The target was the HigA family addiction module antidote protein from Advenella.

Target sequence: MMKNHPHPGELLKANIIETSGVYVTEAAARLGVSRTTLSRLLNGRIGVSPDMALRLEKAGLSNARFWMDLQTNYELSKVDLKNLNHVRSLISK

Starting minibinder sequence: SPEEKRRVAEDNIRLLRNLKIIVKKNLPNFDADELQMYIDEMRRQMQELKDLLAKVDPEKFKETVETGERLLKEVEEFIKEIEAMM

Backbone model:
Amino acid sequence: MMKNHPHPGELLKANIIETSGVYVTEAAARLGVSRTTLSRLLNGRIGVSPDMALRLEKAGLSNARFWMDLQTNYELSKVDLKNLNHVRSLISK
Amino acid sequence: SPEEKRRVAEDNIRLLRNLKIIVKKNLPNFDADELQMYIDEMRRQMQELKDLLAKVDPEKFKETVETGERLLKEVEEFIKEIEAMM
Repeated sequence: MMKNHPHPGELLKANIIETSGVYVTEAAARLGVSRTTLSRLLNGRIGVSPDMALRLEKAGLSNARFWMDLQTNYELSKVDLKNLNHVRSLISK
Repeated sequence: SPEEKRRVAEDNIRLLRNLKIIVKKNLPNFDADELQMYIDEMRRQMQELKDLLAKVDPEKFKETVETGERLLKEVEEFIKEIEAMM
């Protein structure tokens, strides 16, 4: 059973919407992306791409590696490990 | 400028506080590797905040420095509590 891990958009929404006075439209403009793209990210409809992670870093929101790690953890958490019980090792040692 | 240095420190206080909140909210759902990733990021942000607060005039912006120092202590204690459970 996959754990319920937060989408990277939850932390980003908290940093943009819930603690600053910066509106989504203004944040999108500063990041150089469409408002629709940013909105989808904040609502978990799309993931953080390497391009977006670098934009977030340049905008002062942590570093790109952190955002990519969050995205990776989210994606891995969605896999049901019970479906993998049949996988056997390829390595003898 | 002094005011700019204060504002950058305030932004980083907000970032670190929000990270702690998200980690605390989701703590039961993380495995050890995920916890370590978040611990490493919290420590990274703590060091950035320490460096920023060192640039802020404590006489002129006493509240900002005190708030940041209090948060640093709170996050360090939070990390130690997590590590004790691992």

Every structure and every effect on binding described here was predicted by computer, not measured.

## Design 1: Leu19Met

Leu19Met was expected to make no real difference, so the starting design remained the running best. In the binder's first helix, Leu19 only grazed the target's Leu11 and Phe66. The longer methionine settled against both, but binder Leu15 lost its contact with target Asn15. The gain and the loss may have cancelled.

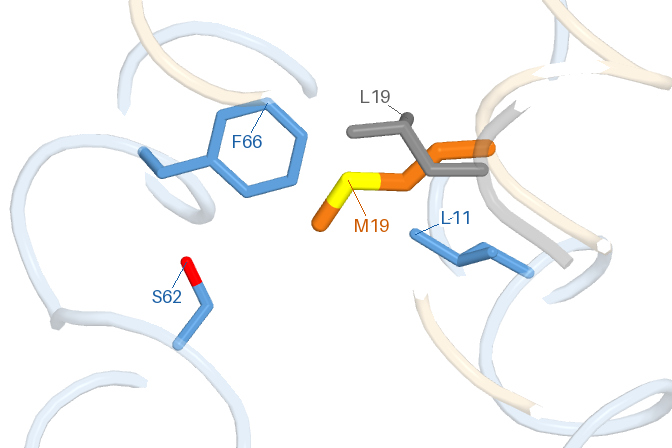
Leu19Met, with the old side chain in gray, the new one in orange, and target Leu11, Ser62 and Phe66 in blue. These views use one predicted model apiece and draw its polar contacts as dashes; the description keeps to bonds found in a majority of the models.

## Design 2: Asn29Asp

Asn29Asp was expected neither to help nor to hurt, and was not kept. At the end of the binder's first helix, Asn29 lay against target Asn4 and hydrogen-bonded to its backbone. Aspartate, similar in shape but negatively charged, also bonded to Asn4, which may explain the tolerance. Next door, binder Phe30 lost touch with target His5.

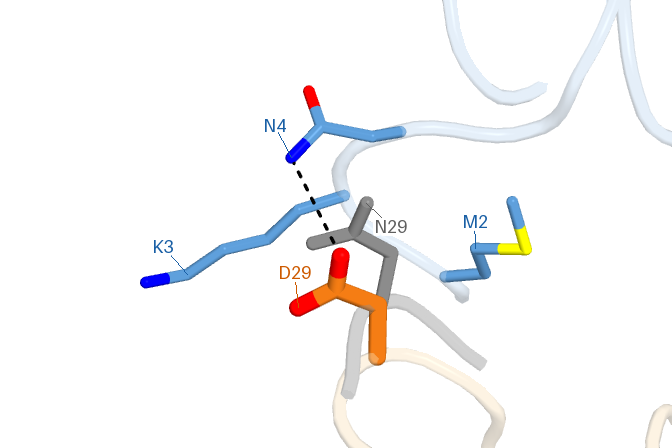
Asn29Asp beside target Met2, Lys3 and Asn4.

## Design 3: Asn18Leu

Asn18Leu, in the first helix, was expected to hurt binding and was dropped. The binder's asparagine had formed hydrogen bonds with target Asn15 and Thr19. Leucine is about the same size, but its side chain cannot make such bonds, a likely reason for the setback. The variant could not be placed reliably on the target, so its contacts remained unknown.

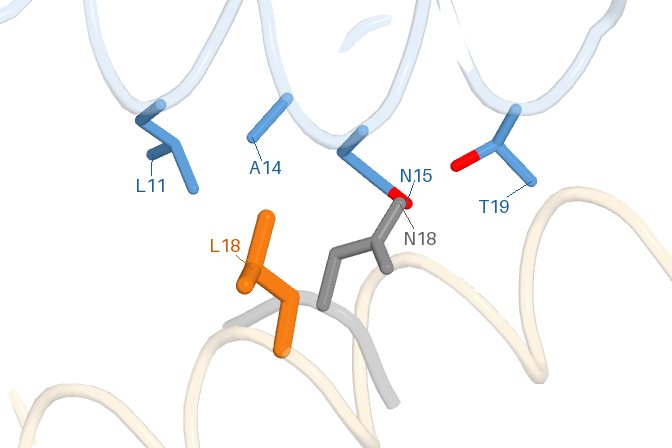
Asn18Leu with target Leu11, Ala14, Asn15 and Thr19.

## Design 4: Tyr38Leu

Tyr38Leu was expected to help greatly, and this design became the running best. From the binder's second helix, tyrosine had rested on target Phe66 and Leu70, whereas leucine touched only Phe66. Elsewhere, binder Leu15 reached target Thr19, binder Met37 met target Phe66, and binder Gln45 hydrogen-bonded to target Ser62. A smaller nonpolar side chain probably let the surrounding residues fit more closely.

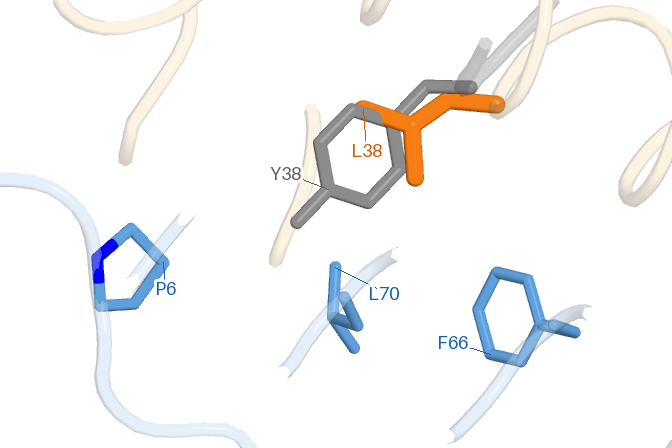
Tyr38Leu near target Pro6, Phe66 and Leu70.

## Design 5: Met42Leu

Met42Leu was expected to hurt badly, and methionine stayed. Neither side chain at this second-helix position made lasting contact with the target. Yet the binder's first helix lost the hydrogen bond from Arg14 to the backbone of target Thr19, the packing of Leu15 against target Leu61, and the bond from Asn18 to target Asn15. Direct contacts did not explain this, though methionine may have supported the arrangement of the helices.

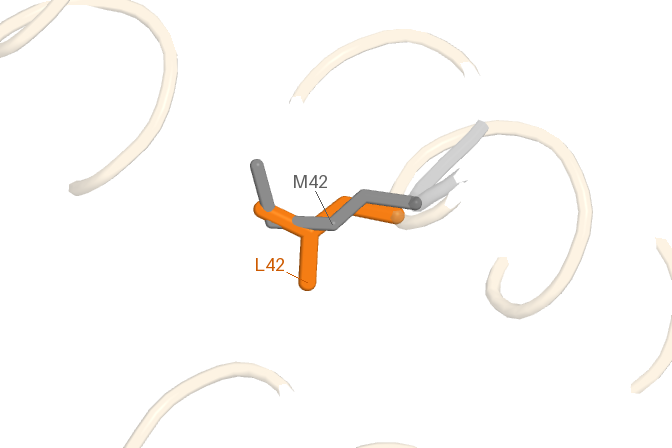
Met42Leu, with no target residue near enough to be drawn.

## Design 6: Glu41Lys

The charge reversal Glu41Lys was expected to hurt severely and was rejected. Glu41, in the binder's second helix, had hydrogen-bonded to target Ser62 while leaning on target Phe66. Lysine's charged tip can donate hydrogen bonds but cannot accept them as a carboxylate does, so it may have been unable to replace that link. No trustworthy binding arrangement emerged to confirm this.

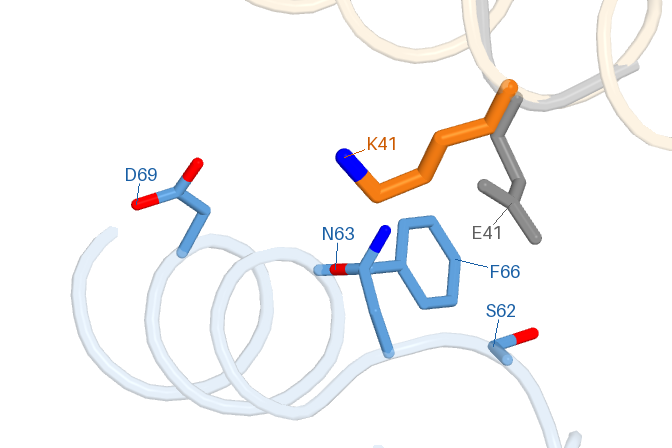
Glu41Lys, with the variant laid onto the earlier design's pose beside target Ser62, Asn63, Phe66 and Asp69.

## Design 7: Asn26Tyr

Asn26Tyr was expected to help, and it joined Tyr38Leu in the running best. Late in the binder's first helix, asparagine had touched only target Pro6. Tyrosine spread across the target's Asn4, His5, Pro6 and Glu10 and hydrogen-bonded to Glu10. A broad ring with a polar tip seemed well suited to this partly polar surface. Binder Ile22 also gained contact with target Pro6, while binder Leu15 left target Thr19.

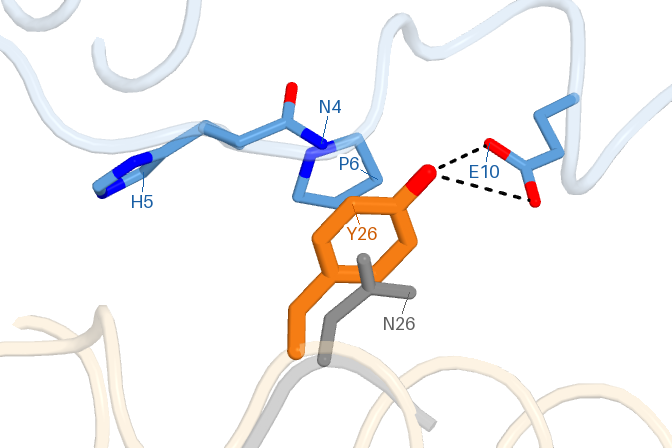
Asn26Tyr alongside target Asn4, His5, Pro6 and Glu10.

## Design 8: Ile22Gln

Ile22Gln was expected to hurt a great deal and was set aside. Ile22, in the binder's first helix, had nestled against target Pro6, Glu10 and Leu11, while glutamine lay against target Leu11 and Ala14. Its polar amide was probably a poor match for this largely nonpolar patch. Binder Lys25 also lost its salt bridge with target Glu10, and binder Tyr26 left target Asn4 and His5, although binder Met37 reached target Leu70.

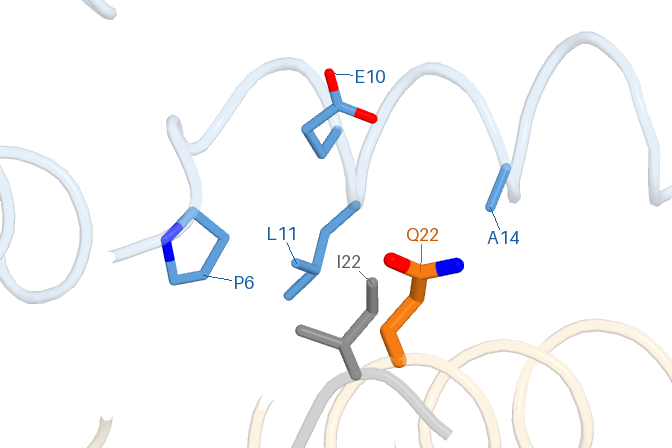
Ile22Gln among target Pro6, Glu10, Leu11 and Ala14.

## Design 9: Glu34His

Glu34His, in the second helix, was expected to hurt heavily and was not carried forward. Like glutamate, histidine hydrogen-bonded to target His5 and touched target His5 and Asn73, and it added target Leu70. Binder Leu19 and Met37 gained packing with target Leu11 and Leu70, respectively, and binder Asn29 gained a backbone hydrogen bond with target His5.

Against this, binder Ile22 left target Pro6, binder Tyr26 left target Asn4, and the salt bridge from binder Lys25 to target Glu10 broke. The rigid ring may have disturbed the first helix's fit, but the contacts did not clearly account for so large a penalty.

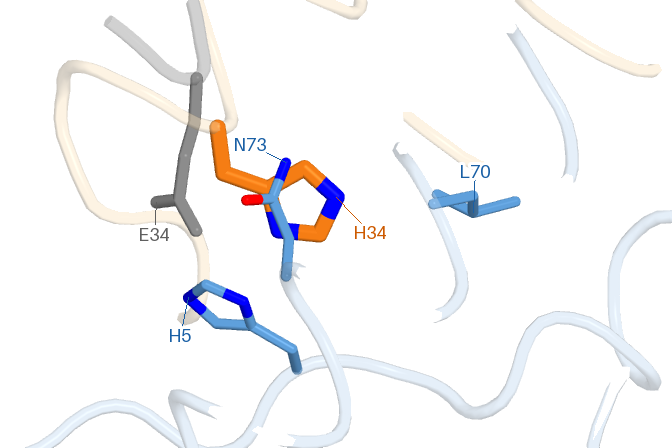
Glu34His next to target His5, Leu70 and Asn73.

## Design 10: Arg14Tyr

Arg14Tyr was expected to hurt sharply, so arginine was retained. In the running best, this first-helix residue only brushed target Asn15, and the tyrosine variant had no dependable placement on the target. Such a faint contact did not explain the result. Arginine's positive charge or flexibility may have mattered.

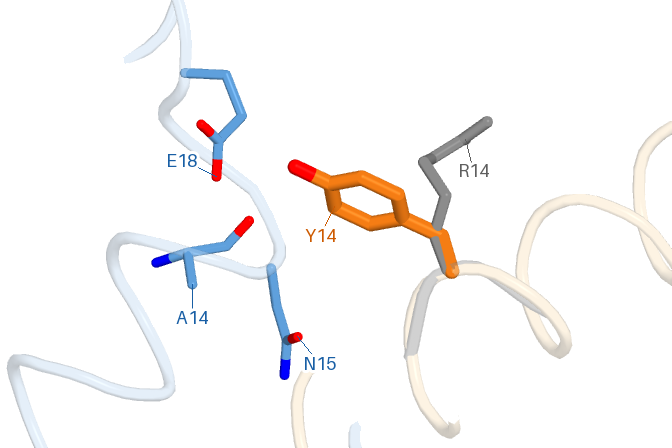
Arg14Tyr, with the variant superimposed on the earlier design's pose near target Ala14, Asn15 and Glu18.

## Design 11: Leu15Asn

Leu15Asn was expected to hurt greatly and was discarded. Leu15, in the binder's first helix, had pressed against target Asn15 and Leu61. The new asparagine merely skimmed the target's Asn15 and Thr19, and binder Gln45 lost its hydrogen bond to target Ser62. The small amide apparently could not supply the packing against target Leu61 that helped seat this end of the binder.

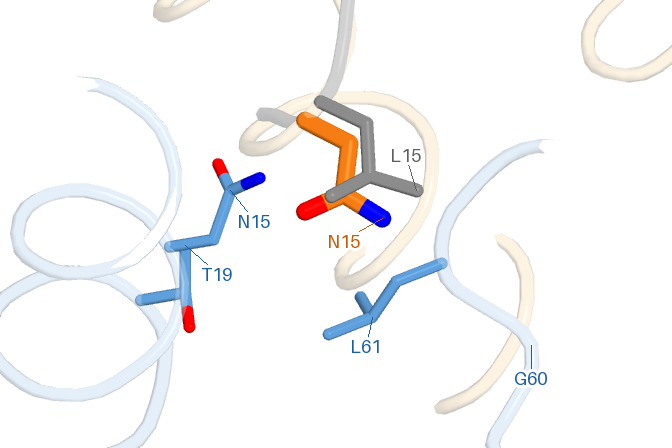
Binder mutation Leu15Asn with target Asn15, Thr19, Gly60 and Leu61.

## Design 12: Ile22Phe

Ile22Phe was expected to help, and it entered the running best alongside Asn26Tyr + Tyr38Leu. Isoleucine had touched target Pro6, Glu10 and Leu11. Phenylalanine kept Pro6 and Leu11 and traded Glu10 for target Leu70, suggesting that the larger ring filled this hydrophobic patch more fully. Binder Asn29 gained a hydrogen bond to the backbone of target Lys3, while binder Tyr26 gave up target Asn4 and His5.

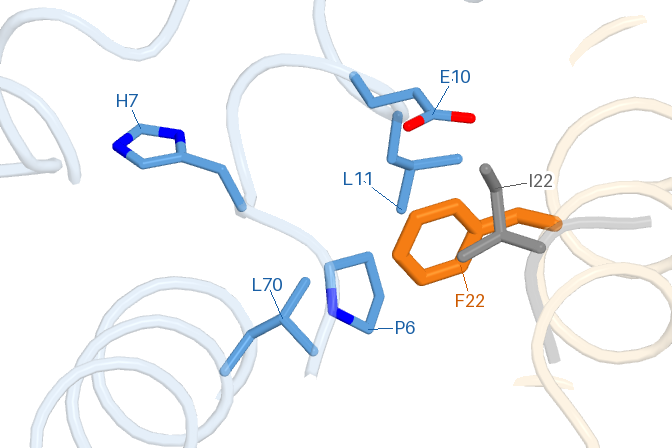
Ile22Phe amid target Pro6, His7, Glu10, Leu11 and Leu70.

## Design 13: Arg44His

With Arg44His, binding was expected to stay much the same, and the running best stood. Arg44, in the binder's second helix, had only glancing contact with target Ser62 and Asn63, and histidine made no consistent contact. The position appeared to lie at the rim of the interface, with little to lose.

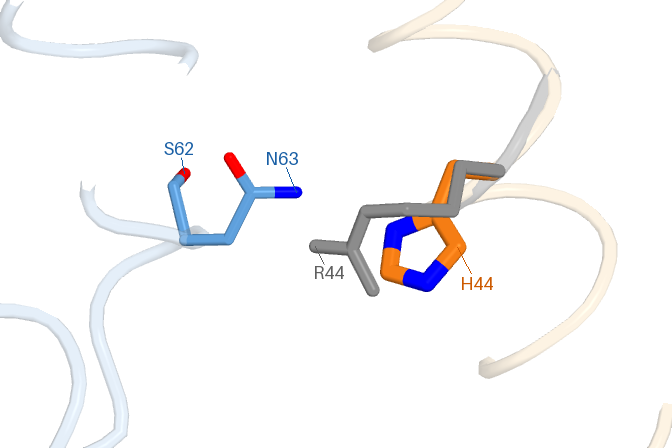
Arg44His near target Ser62 and Asn63.

## Design 14: Glu34Gln

Glu34Gln was expected to be roughly neutral and was not adopted. The binder's glutamate had both packed against and hydrogen-bonded to target His5 and Asn73. Glutamine kept only the packing with Asn73, and binder Asn29 lost its bond to the backbone of target Lys3. Since histidine had kept a hydrogen bond and still fared badly, a slim, flexible shape seemed more important here than charge or bonding.

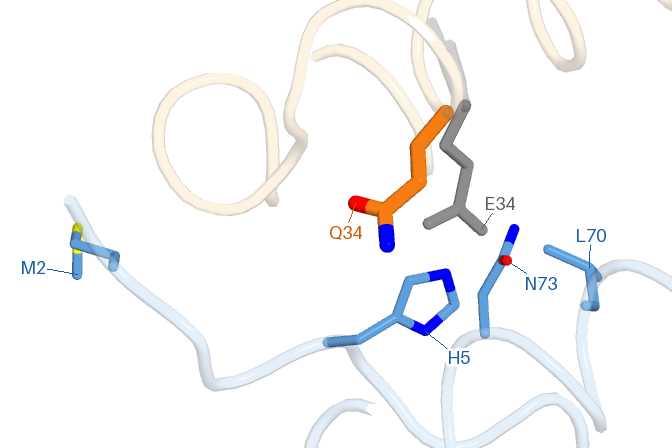
Glu34Gln with target Met2, His5, Leu70 and Asn73.

## Design 15: Leu38Gln

Leu38Gln was expected to hurt severely, and leucine stayed. Binder Leu38 had sat against the ring of target Phe66, whereas the glutamine variant gave no reliable model of the complex. Burying an amide without hydrogen-bond partners is costly. Taken with the tyrosine result, this suggested that the site favored a side chain both compact and nonpolar.

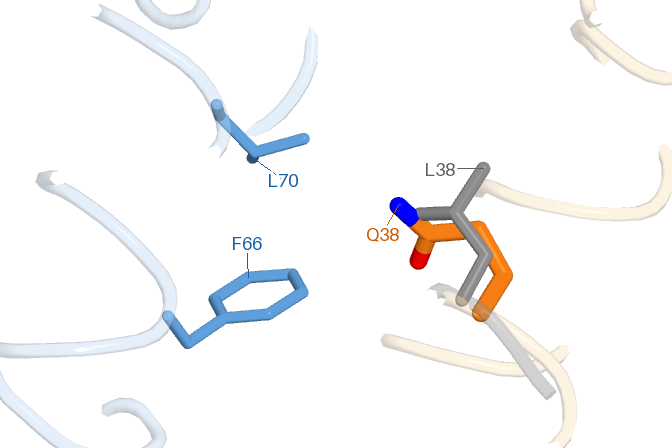
Leu38Gln beside target Phe66 and Leu70.

## Design 16: Glu41Thr

Glu41Thr was expected to hurt badly and was rejected. Threonine kept glutamate's contact with target Phe66 but lost the hydrogen bond to target Ser62, and the binder shifted. Binder Asn12 now bonded to the backbone of target Gly60 and Ser62, and binder Leu15 met target Leu11.

In exchange, binder Phe22 left target Leu70, and binder Asn18 and Asn29 lost their bonds to the backbone of target Ala14 and Lys3, respectively. With lysine also disfavored, position 41 seemed to need both reach and a hydrogen-bond acceptor.

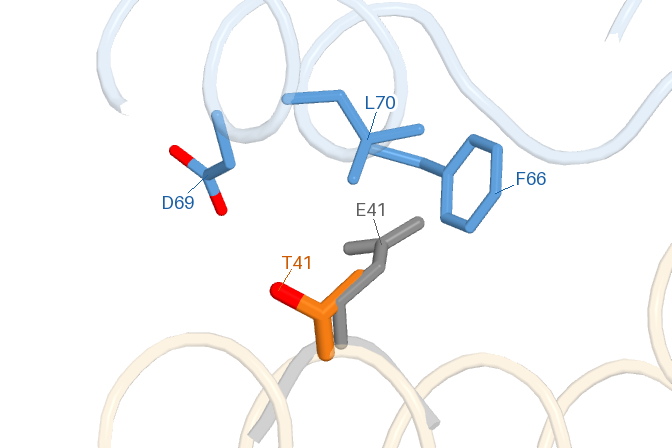
Glu41Thr, with the old binder laid onto the new pose by target Phe66, Asp69 and Leu70.

## Design 17: Leu15His

Leu15His was expected to leave binding about level, so the running best did not change. Like leucine, histidine lay against target Leu61, and it replaced packing on target Asn15 with hydrogen bonds to that residue and target Ser62. Binder Phe22 gained contact with target Glu10, but binder Lys25 lost its salt bridge there, and binder Asn18 lost its bonds to target Asn15 and Thr19. Keeping the Leu61 contact may explain why this polar residue was tolerated when asparagine was not.

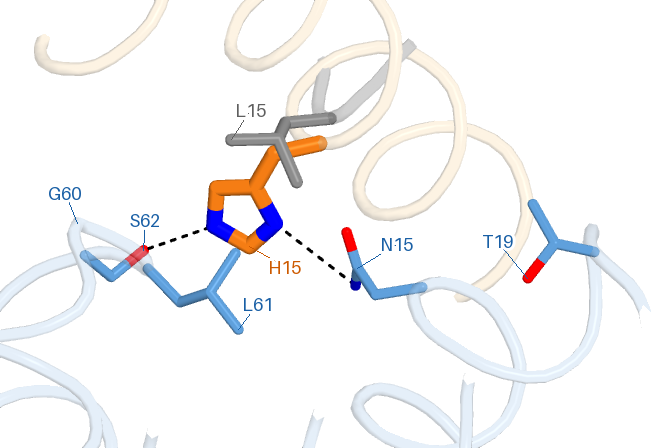
Leu15His among target Asn15, Thr19, Gly60, Leu61 and Ser62.

## Design 18: Tyr26Lys

Tyr26Lys was expected to hurt and was not kept. The binder's tyrosine had covered target Pro6 and Glu10 and hydrogen-bonded to Glu10. Despite its complementary charge, lysine formed no salt bridge with Glu10 and touched only Pro6, as asparagine had. Binder Arg14 also lost its packing, and binder Asn18 its hydrogen bond, with target Thr19, while binder Asn29 lost its bond to the backbone of target Lys3. Tyrosine's ring and hydroxyl seemed worth more than a positive charge.

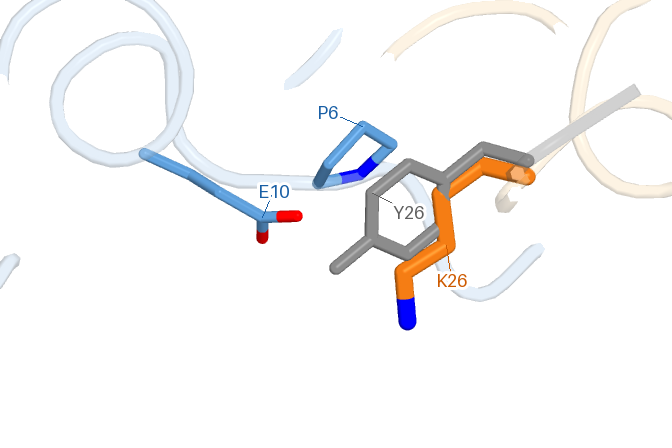
Tyr26Lys next to target Pro6 and Glu10.

## The overall best

Design 12, carrying Ile22Phe + Asn26Tyr + Tyr38Leu, was the best overall. It was predicted to bind far better than the starting design, and its interface was modelled with confidence.

Final sequence: SPEEKRRVAEDNIRLLRNLKIFVKKYLPNFDADELQMLIDEMRRQMQELKDLLAKVDPEKFKETVETGERLLKEVEEFIKEIEAMM

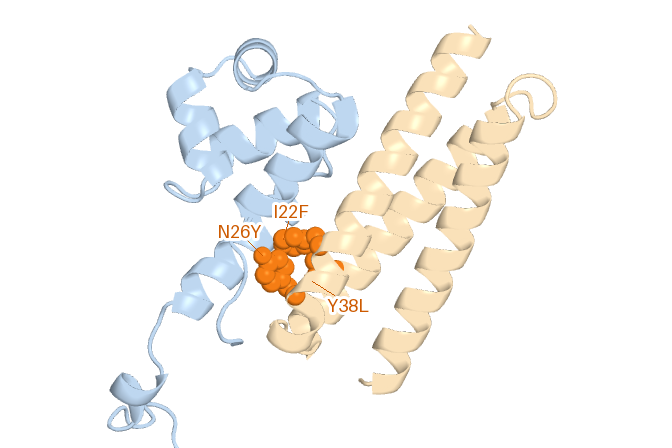
The whole final complex, with the target in pale blue, the binder in pale orange, and the side chains from Ile22Phe + Asn26Tyr + Tyr38Leu as orange spheres.

## What this target wants from a binder

The predictions favored a hydrophobic center with carefully sized side chains: a large ring at binder position 22 against target Pro6, Leu11 and Leu70, and a compact leucine at 38 against target Phe66. Beside these, they favored tyrosine at 26 for target Pro6 and Glu10, and a residue at 15 able to pack against target Leu61, either leucine or histidine.

Among the binder's polar positions, they favored asparagine at 18 for hydrogen bonds to target Ala14, Asn15 and Thr19, glutamate at 41 for target Ser62, and glutamate or glutamine at 34 near target Asn73. They also favored keeping binder Arg14, which bonded to the backbone of target Thr19 in the final model, and binder Met42, despite its lack of steady target contact. Binder Lys25, Phe30, Met37 and Gln45 contributed contacts but were never varied, while positions 19, 29 and 44 tolerated the mutation tried at each.

The predictions argued against glutamine at binder positions 22 and 38, bulky tyrosine at 38, and histidine at 34. They likewise disfavored lysine or threonine at 41, lysine at 26, leucine at 18 or 42, asparagine at 15, and tyrosine at 14. Extra contacts at a mutated residue did not by themselves improve predicted binding, which seemed to depend on how well both helices stayed seated.